# Fitting a nanobody to a helix and a strand

How does a binder grip a surface where charged side chains, small hydrophobic patches and exposed backbone sit side by side? That was the problem posed by this site on a bacterial ABM domain-containing protein. Covering polar groups strips away their water, so a binder has to offer them new partners.

Target sequence: MSGVTLTGTLTCATTGEAALVRRLLPAHIAASRAEPGCLRFDVTPRACGRVWDVSEEFTCADAFDAHQRRTQASLWGSATAHITRAFTRSEGPAG

Starting nanobody: DVQLVESGGGVVQPGGSLRLSCVASGYSSSIYEAGWYRQAPGKEREKVAHIDSDGTTYYADSAKGRFTISRDESKNTVYLQMNSLRPEDTAAYYCRANWSILSPTYWGQGTLVTVSS

Modelled complex:
Amino acid sequence: MSGVTLTGTLTCATTGEAALVRRLLPAHIAASRAEPGCLRFDVTPRACGRVWDVSEEFTCADAFDAHQRRTQASLWGSATAHITRAFTRSEGPAG
Amino acid sequence: DVQLVESGGGVVQPGGSLRLSCVASGYSSSIYEAGWYRQAPGKEREKVAHIDSDGTTYYADSAKGRFTISRDESKNTVYLQMNSLRPEDTAAYYCRANWSILSPTYWGQGTLVTVSS
């Protein structure tokens, strides 16, 4: 089974978007790290306060798909859907 | 700098017990959350147990009733007590920890557990 890694950035266009991310992100991180197939879920703000570096790793594609479904159904998913994401997905042997 | 070092693995007969330790160093603060994972050859790494920042625990179905995760904040150490071990528990066991909600995720190098007669 191939593990899934997702890396990239979340970029807020406005201070309003940045405030929304700061408010909702802690619960999203906690829920993601609790998922059985989540190996890493790092979302770290840059000094500018408008960009977050994203680094996620999951045991397999099914685990990543489950994460995506939970995320899409969550308050985080609906409230931040419009915020610009620049992600690269890669697959490889699960660690 | 930051390190997680697992110990306590070994060879044990079915029904036996082992206690794994994960010693954390490199930050001045206590571990925020931690978990134990395992990976048998040819299999996916799976979460076995997790302890969150308020002490709430989670266990995989395969571990419930047999394994207990705990931590000692004075030693910055996370434990996995494994009882009633079975051959299917044979795996490399890895510690994962975060020092805050926004910190990077850290992994140890693993400790091997072999359950065989």
């Amino acid at each position: 089974m191939s593990g899934v890694t997702l890396t990239g950035t979340l970029t807020c266009a406005t201070t309003g978007e940045a405030a929304l991310v700061r408010r909702l992100l802690p619960a999203h991180i906690a829920a993601s790290r609790a998922e059985p197939g989540c190996l890493r879920f790092d979302v770290t703000p840059r000094a500018c306060g408008r960009v977050w570096d994203v680094s996620e790793e999951f045991t397999c594609a099914d685990a990543f798909d489950a994460h995506q479904r939970r995320t899409q159904a969550s308050l985080w998913g609906s409230a931040t859907a419009h915020i610009t994401r620049a992600f690269t997905r890669s697959e490889g042997p699960a660690g | 700098d930051v390190q997680l070092v697992e110990s306590g693995g070994g060879v044990v007969q079915p029904g036996g017990s082992l206690r794994l330790s994960c010693v954390a160093s490199g930050y001045s603060s206590s571990i925020y959350e931690a978990g134990w994972y395992r990976q048998a050859p040819g299999k996916e790494r799976e979460k076995v147990a997790h302890i969150d920042s308020d002490g709430t625990t989670y266990y995989a179905d395969s571990a419930k009733g047999r394994f207990t995760i705990s931590r000692d904040e004075s030693k910055n150490t996370v434990y996995l007590q494994m009882n009633s071990l079975r051959p299917e528990d044979t795996a490399a066991y890895y510690c994962r920890a975060n020092w805050s909600i926004l910190s990077p995720t850290y992994w140890g190098q693993g400790t091997l557990v072999t359950v065989s007669s």

All structures and binding effects described here were computed, and none was measured. Numbering runs sequentially along each chain and follows no antibody scheme.

## I101L/T105Q

The first mutant changed the binder's CDR3 loop. Ile101 lay against target Pro26, Ile29 and Ala30, while Thr105 touched target Arg40 and hydrogen-bonded to Asp42 through both backbone and side chain. Predicted affinity fell sharply. No reliable binding pose emerged, and either swap could have been responsible.

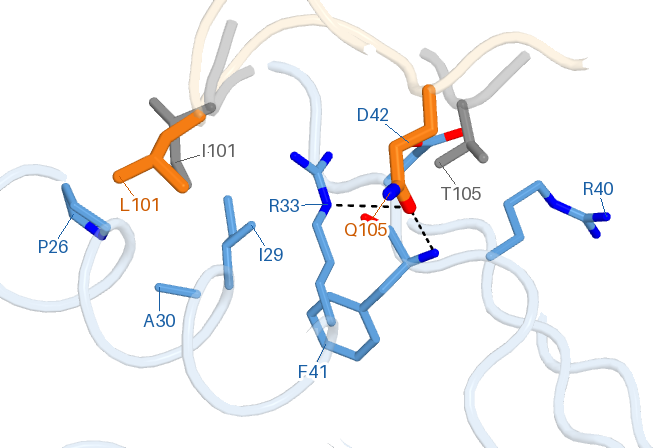
I101L/T105Q, with old side chains gray, new ones orange and target residues, including Ile29 and Asp42, blue. Only one of the repeated predictions is pictured each time, with dashes for its possible hydrogen bonds; only those that persist from model to model count as bonds in the text.

## T105Q

Made alone on the starting design, T105Q replaced the hydroxyl that bonded to target Asp42 with a longer amide. This was predicted to be strongly deleterious, leaving no convincing pose. Glutamine probably could not reproduce that short-range bond.

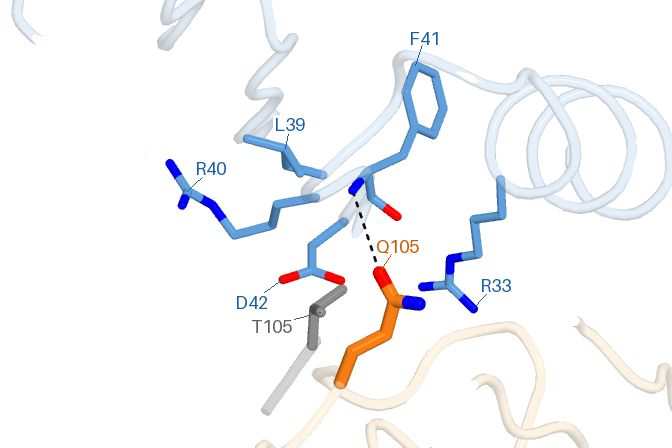
T105Q beside target Arg40 and Asp42.

## T105D

Binder Thr105, the partner of target Asp42, next became aspartate. Predicted binding was greatly reduced, and the pose became uncertain. A likely cause was that a hydrogen-bond donor gave way to a negative charge facing another.

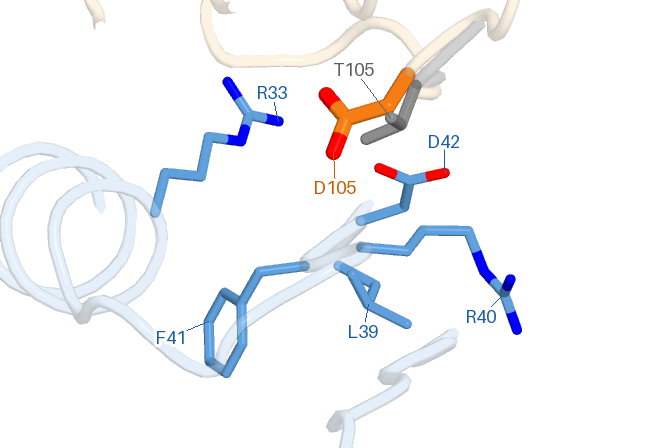
T105D laid onto the starting pose, near target Arg40 and Asp42.

## N98D/T105E

This mutant put acids at binder Asn98, which rested on target Arg33, and at Thr105, beside target Asp42. The pair was expected to hurt badly, and no dependable complex formed. Glutamate may have repelled Asp42, though its effect was not isolated.

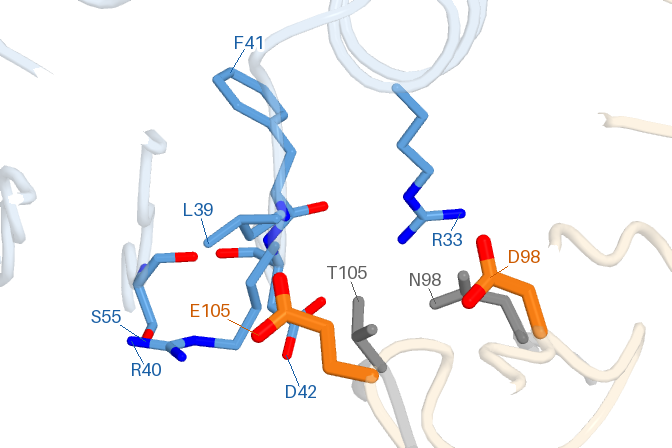
N98D/T105E overlaid on the starting pose, with target Arg33 and Asp42.

## Y58N/L102F/T105D

Binder Tyr58 grazed target Pro36, Leu102 contacted target Thr44 and Pro45, and Thr105 held target Asp42. With all three swapped, predicted affinity dropped steeply and no clear pose remained. T105D had done that alone, so little could be learned about its companions.

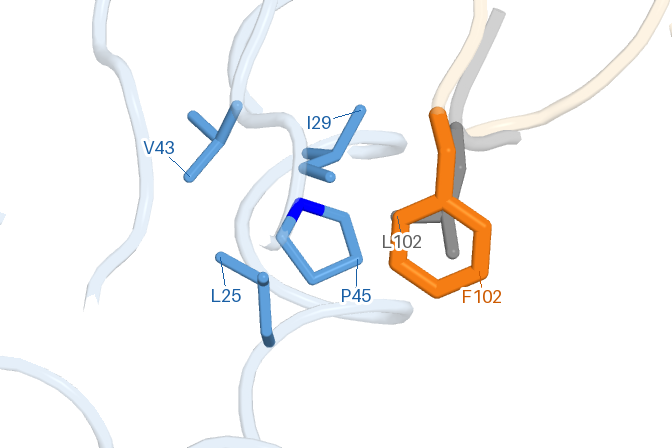
L102F placed on the starting pose, near target Val43 and Pro45.

## Y58R/I101V/T105E

Here the swaps fell on binder Tyr58 near target Pro36, Ile101 on the target helix, and Thr105 at target Asp42. They were predicted to be highly deleterious, with no trustworthy pose. An acid facing Asp42 was again a suspect, though valine might also have covered less of the helix.

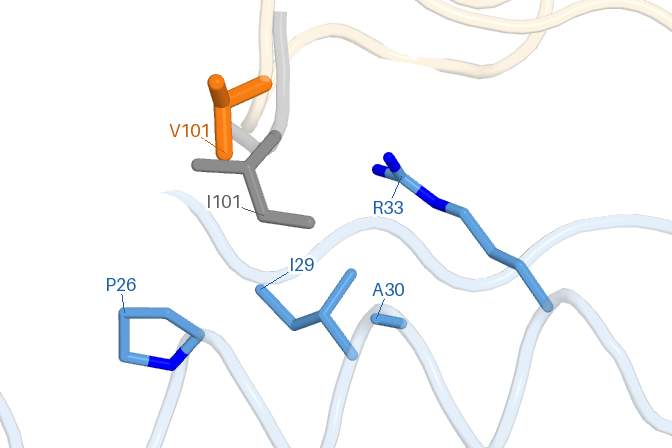
I101V superimposed on the starting pose, with target Pro26, Ile29 and Ala30.

## N98V/S100R/L102V

Binder Asn98 and the backbone of Ser100 both met target Arg33, while Leu102 leaned on target Pro45. Replacing them greatly reduced predicted binding. Without a settled pose the cause stayed unclear, although a new arginine near target Arg33 could have been repelled.

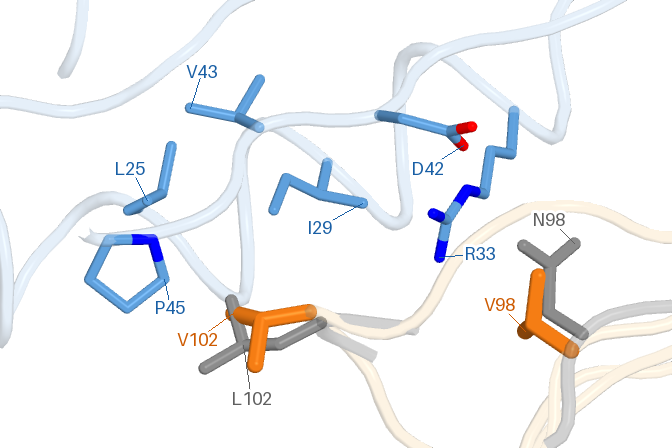
N98V and L102V, with target Arg33, Val43 and Pro45.

## N98Y/W99P/T105S

This mutant altered binder Asn98 on target Arg33, Thr105 on target Arg40 and Asp42, and Trp99, which had no lasting target contact. Predicted affinity rose, making this the best design so far.

Tyr98 lay against target Arg33 and Phe41, hydrogen-bonding to the Phe41 backbone and to Asp42. Ser105 kept threonine's bonds to target Asp42, and Pro99 made no steady contact. Binder Tyr37 and Lys47 also changed backbone partners, and Tyr58 settled against target Ala34. The reach of the new tyrosine and the retained hydroxyl plausibly helped, but no swap could be credited individually.

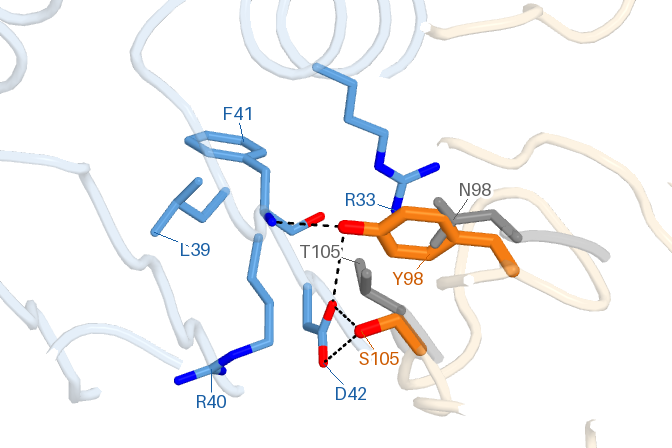
N98Y and T105S among target Arg33, Phe41 and Asp42.

## R96A

In that new design, binder Arg96 bonded to the backbone of target Leu39 and pressed against the similarly charged Arg40. Trimming it to alanine was predicted to be beneficial, and the swap was kept.

Ala96 had no persistent target contact, but binder Arg45 gained a salt bridge to target Glu57. Relief from charge repulsion probably outweighed the lost hydrogen bond.

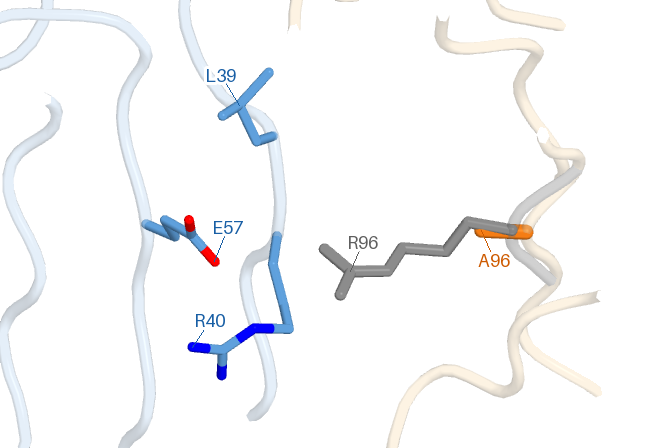
R96A with target Leu39, Arg40 and Glu57.

## D54E/P104V

Binder Asp54 had no stable target contact, and Pro104 only brushed target Asp42 and Thr44. Predicted binding was improved by swapping both, and they joined the best design so far.

Val104 rested on target Asp42, while Glu54 remained unengaged. Target Val43 gained contact with binder Leu102 and a backbone-to-backbone hydrogen bond with Ser103, although Tyr98 lost its bond to target Asp42. Removing proline may have let the loop fit the strand more closely, but the swaps were not tested separately.

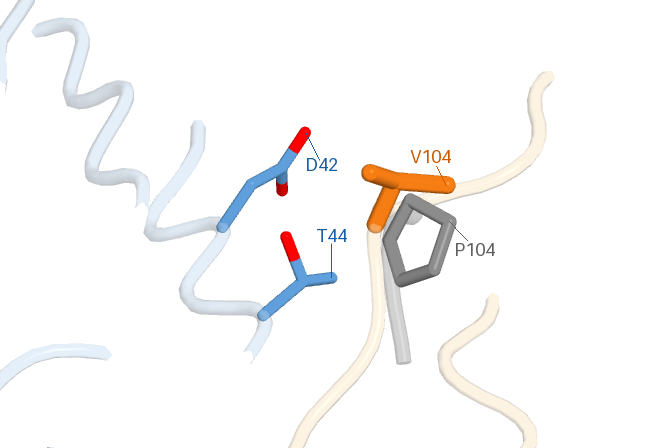
P104V next to target Asp42 and Thr44.

## Y98K/S100Y/S103Y

Binder Tyr98 sat against target Arg33 and Phe41, Ser100 skimmed that arginine, and the Ser103 backbone bonded to target Arg33 and Val43. Changing all three was expected to hurt severely, and no credible pose was found. Losing the ring at 98 or crowding the loop with tyrosines could explain it.

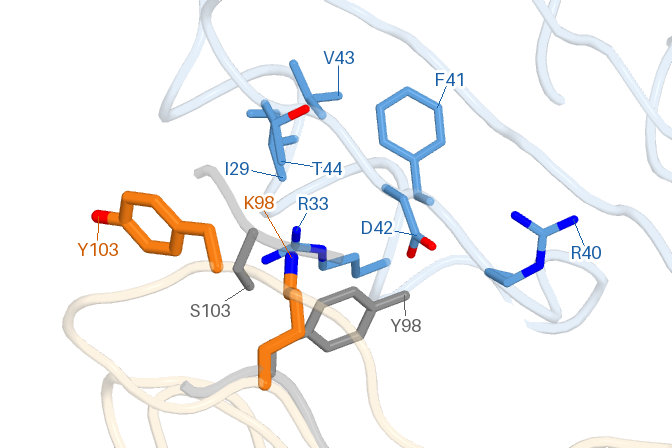
Y98K and S103Y laid onto the earlier pose, with target Arg33, Phe41 and Val43.

## L102D/S105R

Charges replaced binder Leu102, which touched target Val43 and Pro45, and Ser105, which bonded to target Asp42. Predicted affinity fell.

Asp102 still met target Pro45 and bonded to Thr44 through its backbone, but binder Ser103 lost its link to target Val43. Arg105 gave up the side-chain bond to target Asp42 and sat near the positive Arg40. Either change might have contributed.

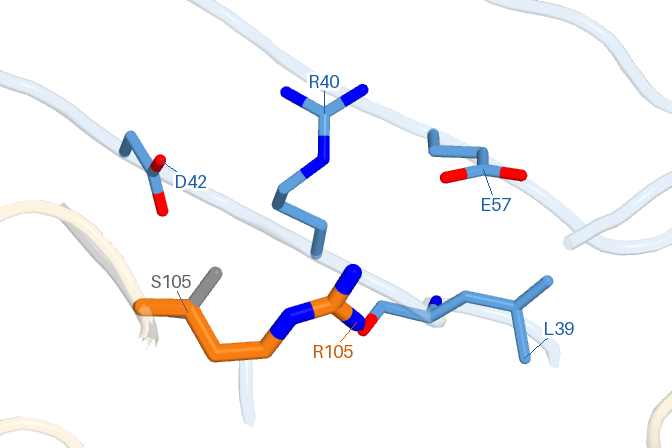
S105R near target Leu39, Arg40 and Asp42.

## S105R

This mutant kept binder Leu102 and changed only Ser105, the hydroxyl partner of target Asp42. It too was predicted to be deleterious.

Arg105 reached the backbone of target Leu39 and kept its own backbone bond to Asp42, but lay against Arg40. Binder Arg45 lost its salt bridge to target Glu57. The missing hydroxyl and the neighboring positive charges were likely costs, the latter echoing binder Arg96.

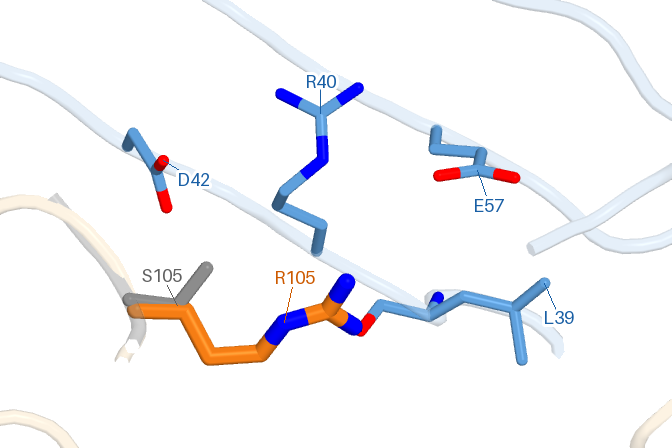
S105R with target Arg40, Asp42 and Glu57.

## S100K/L102Y/S103Y

Larger residues went in at binder Ser100 near target Arg33, Leu102 on target Val43 and Pro45, and Ser103, whose backbone bridged target Arg33 and Val43. Predicted binding was much reduced, with no well-defined pose. S103Y had now appeared in two heavy losses, hinting at limited room there without proving it.

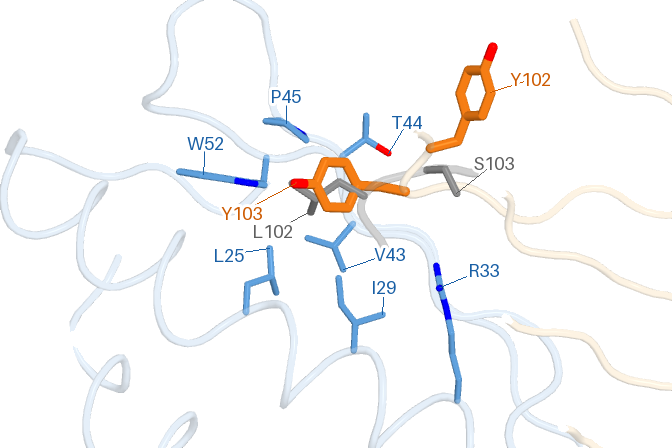
L102Y and S103Y with target Ile29, Val43 and Pro45.

## Y98R/I101P/V104T

Binder Tyr98 contacted target Arg33 and Phe41, Ile101 covered the target helix, and Val104 touched target Asp42. Once they were swapped, predicted affinity plunged and the pose was unresolved. Arginine may have repelled target Arg33, and proline could have distorted the loop.

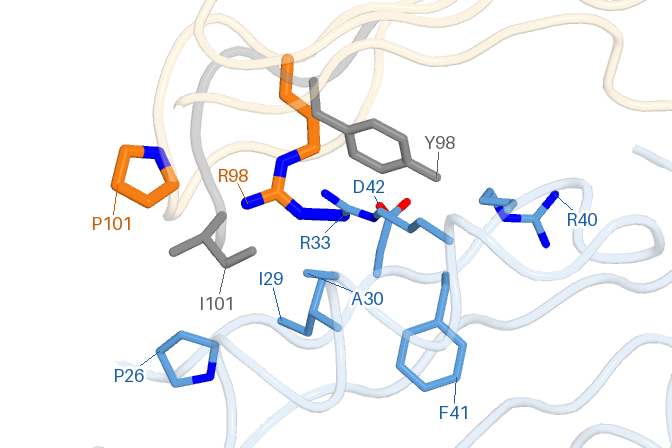
Y98R and I101P near target Ile29, Arg33 and Phe41.

## Y98A/I101R

These swaps removed the binder's Tyr98 ring from target Arg33 and Phe41, and put a charge where Ile101 met target Pro26, Ile29 and Ala30. They were expected to hurt greatly. No reliable pose survived, perhaps because both patches lost their nonpolar cover.

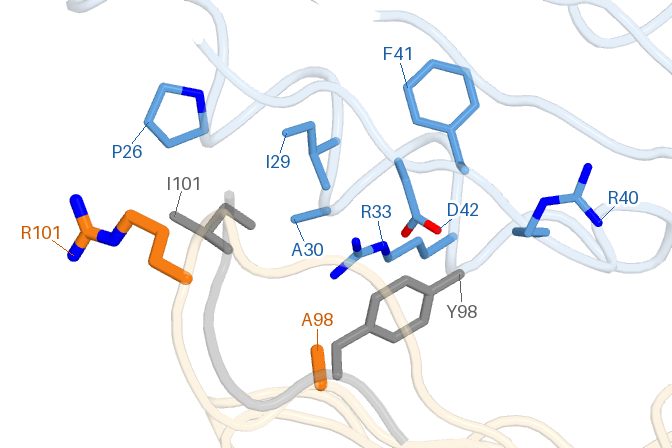
Y98A/I101R with target Pro26, Ile29, Arg33 and Phe41.

## E33D/Y98R/S105Q

Binder Glu33 formed a salt bridge with target Arg33, Tyr98 lay against that same arginine, and Ser105 bonded to target Asp42. The triple swap was predicted to be very deleterious and gave no firm pose. Glutamine at 105 had already been costly alone, so the effect of shortening Glu33 remained unknown.

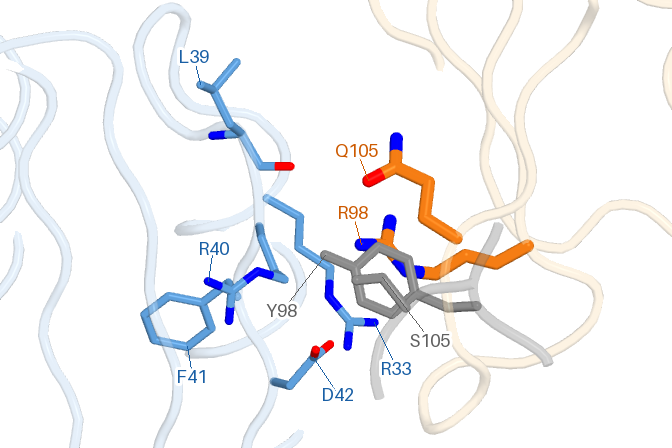
Y98R and S105Q beside target Arg33, Phe41 and Asp42.

## Y58V

Binder Tyr58, in CDR2, rested on target Ala34 before becoming valine. Predicted binding was essentially unchanged, and tyrosine stayed. Val58 scarcely reached Ala34, while binder Glu33 gained packing against target Arg33. The ring's contact seemed dispensable.

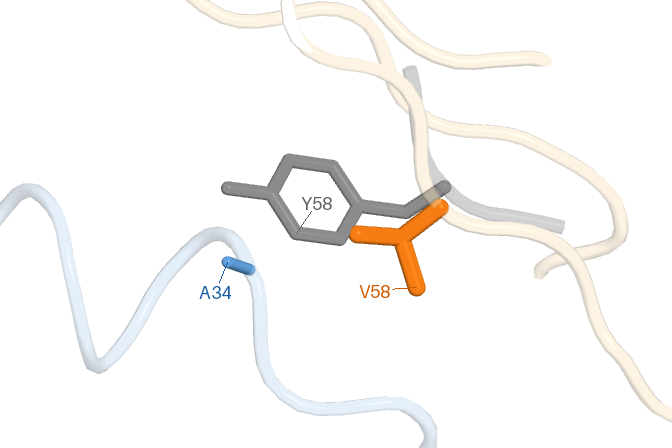
Y58V beside target Ala34.

## R96A, D54E/P104V and N98Y/W99P/T105S together

The best design overall carried D54E/R96A/N98Y/W99P/P104V/T105S. Its predicted binding was far better than the starting design's, and its interface was modelled with confidence.

Final nanobody: DVQLVESGGGVVQPGGSLRLSCVASGYSSSIYEAGWYRQAPGKEREKVAHIDSEGTTYYADSAKGRFTISRDESKNTVYLQMNSLRPEDTAAYYCAAYPSILSVSYWGQGTLVTVSS

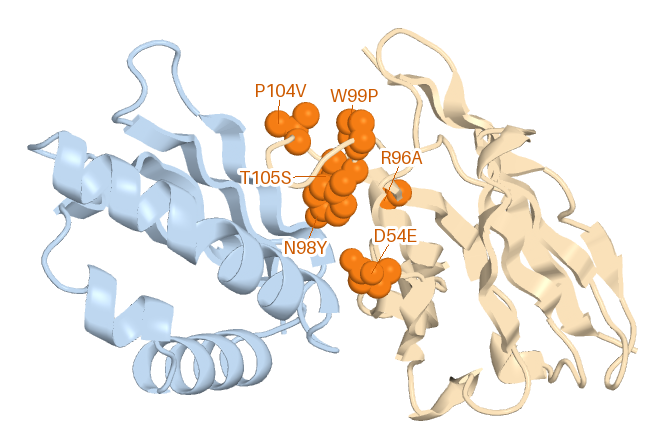
The final complex, with the target pale blue, the binder pale orange and changed side chains as orange spheres.

## What this target wants

The predictions favored a binder that surrounded target Arg33, with Glu33 supplying a salt bridge, Tyr98 an aromatic face, and the backbone at 101 and 103 hydrogen bonds. Nonpolar binder side chains flanked this center: Ile101 on the helix, and Leu102 and Val104 along the strand. Serine at 103 paired its backbone with target Val43. These preferences came from combined swaps, so each is tentative.

Framework residues extended the modelled interface, with binder Tyr37 and Lys47 bonding to target backbone and Arg45 pairing with target Glu57. Binder position 58 tolerated a smaller side chain.

The clearest predicted preferences were for a small hydroxyl side chain at binder 105, facing target Asp42, and a small neutral one at 96. The predictions argued against acids or glutamine at 105, against arginine at 96 or 105 beside target Arg40, and, less certainly, against losing the ring at 98 or adding bulk at 103.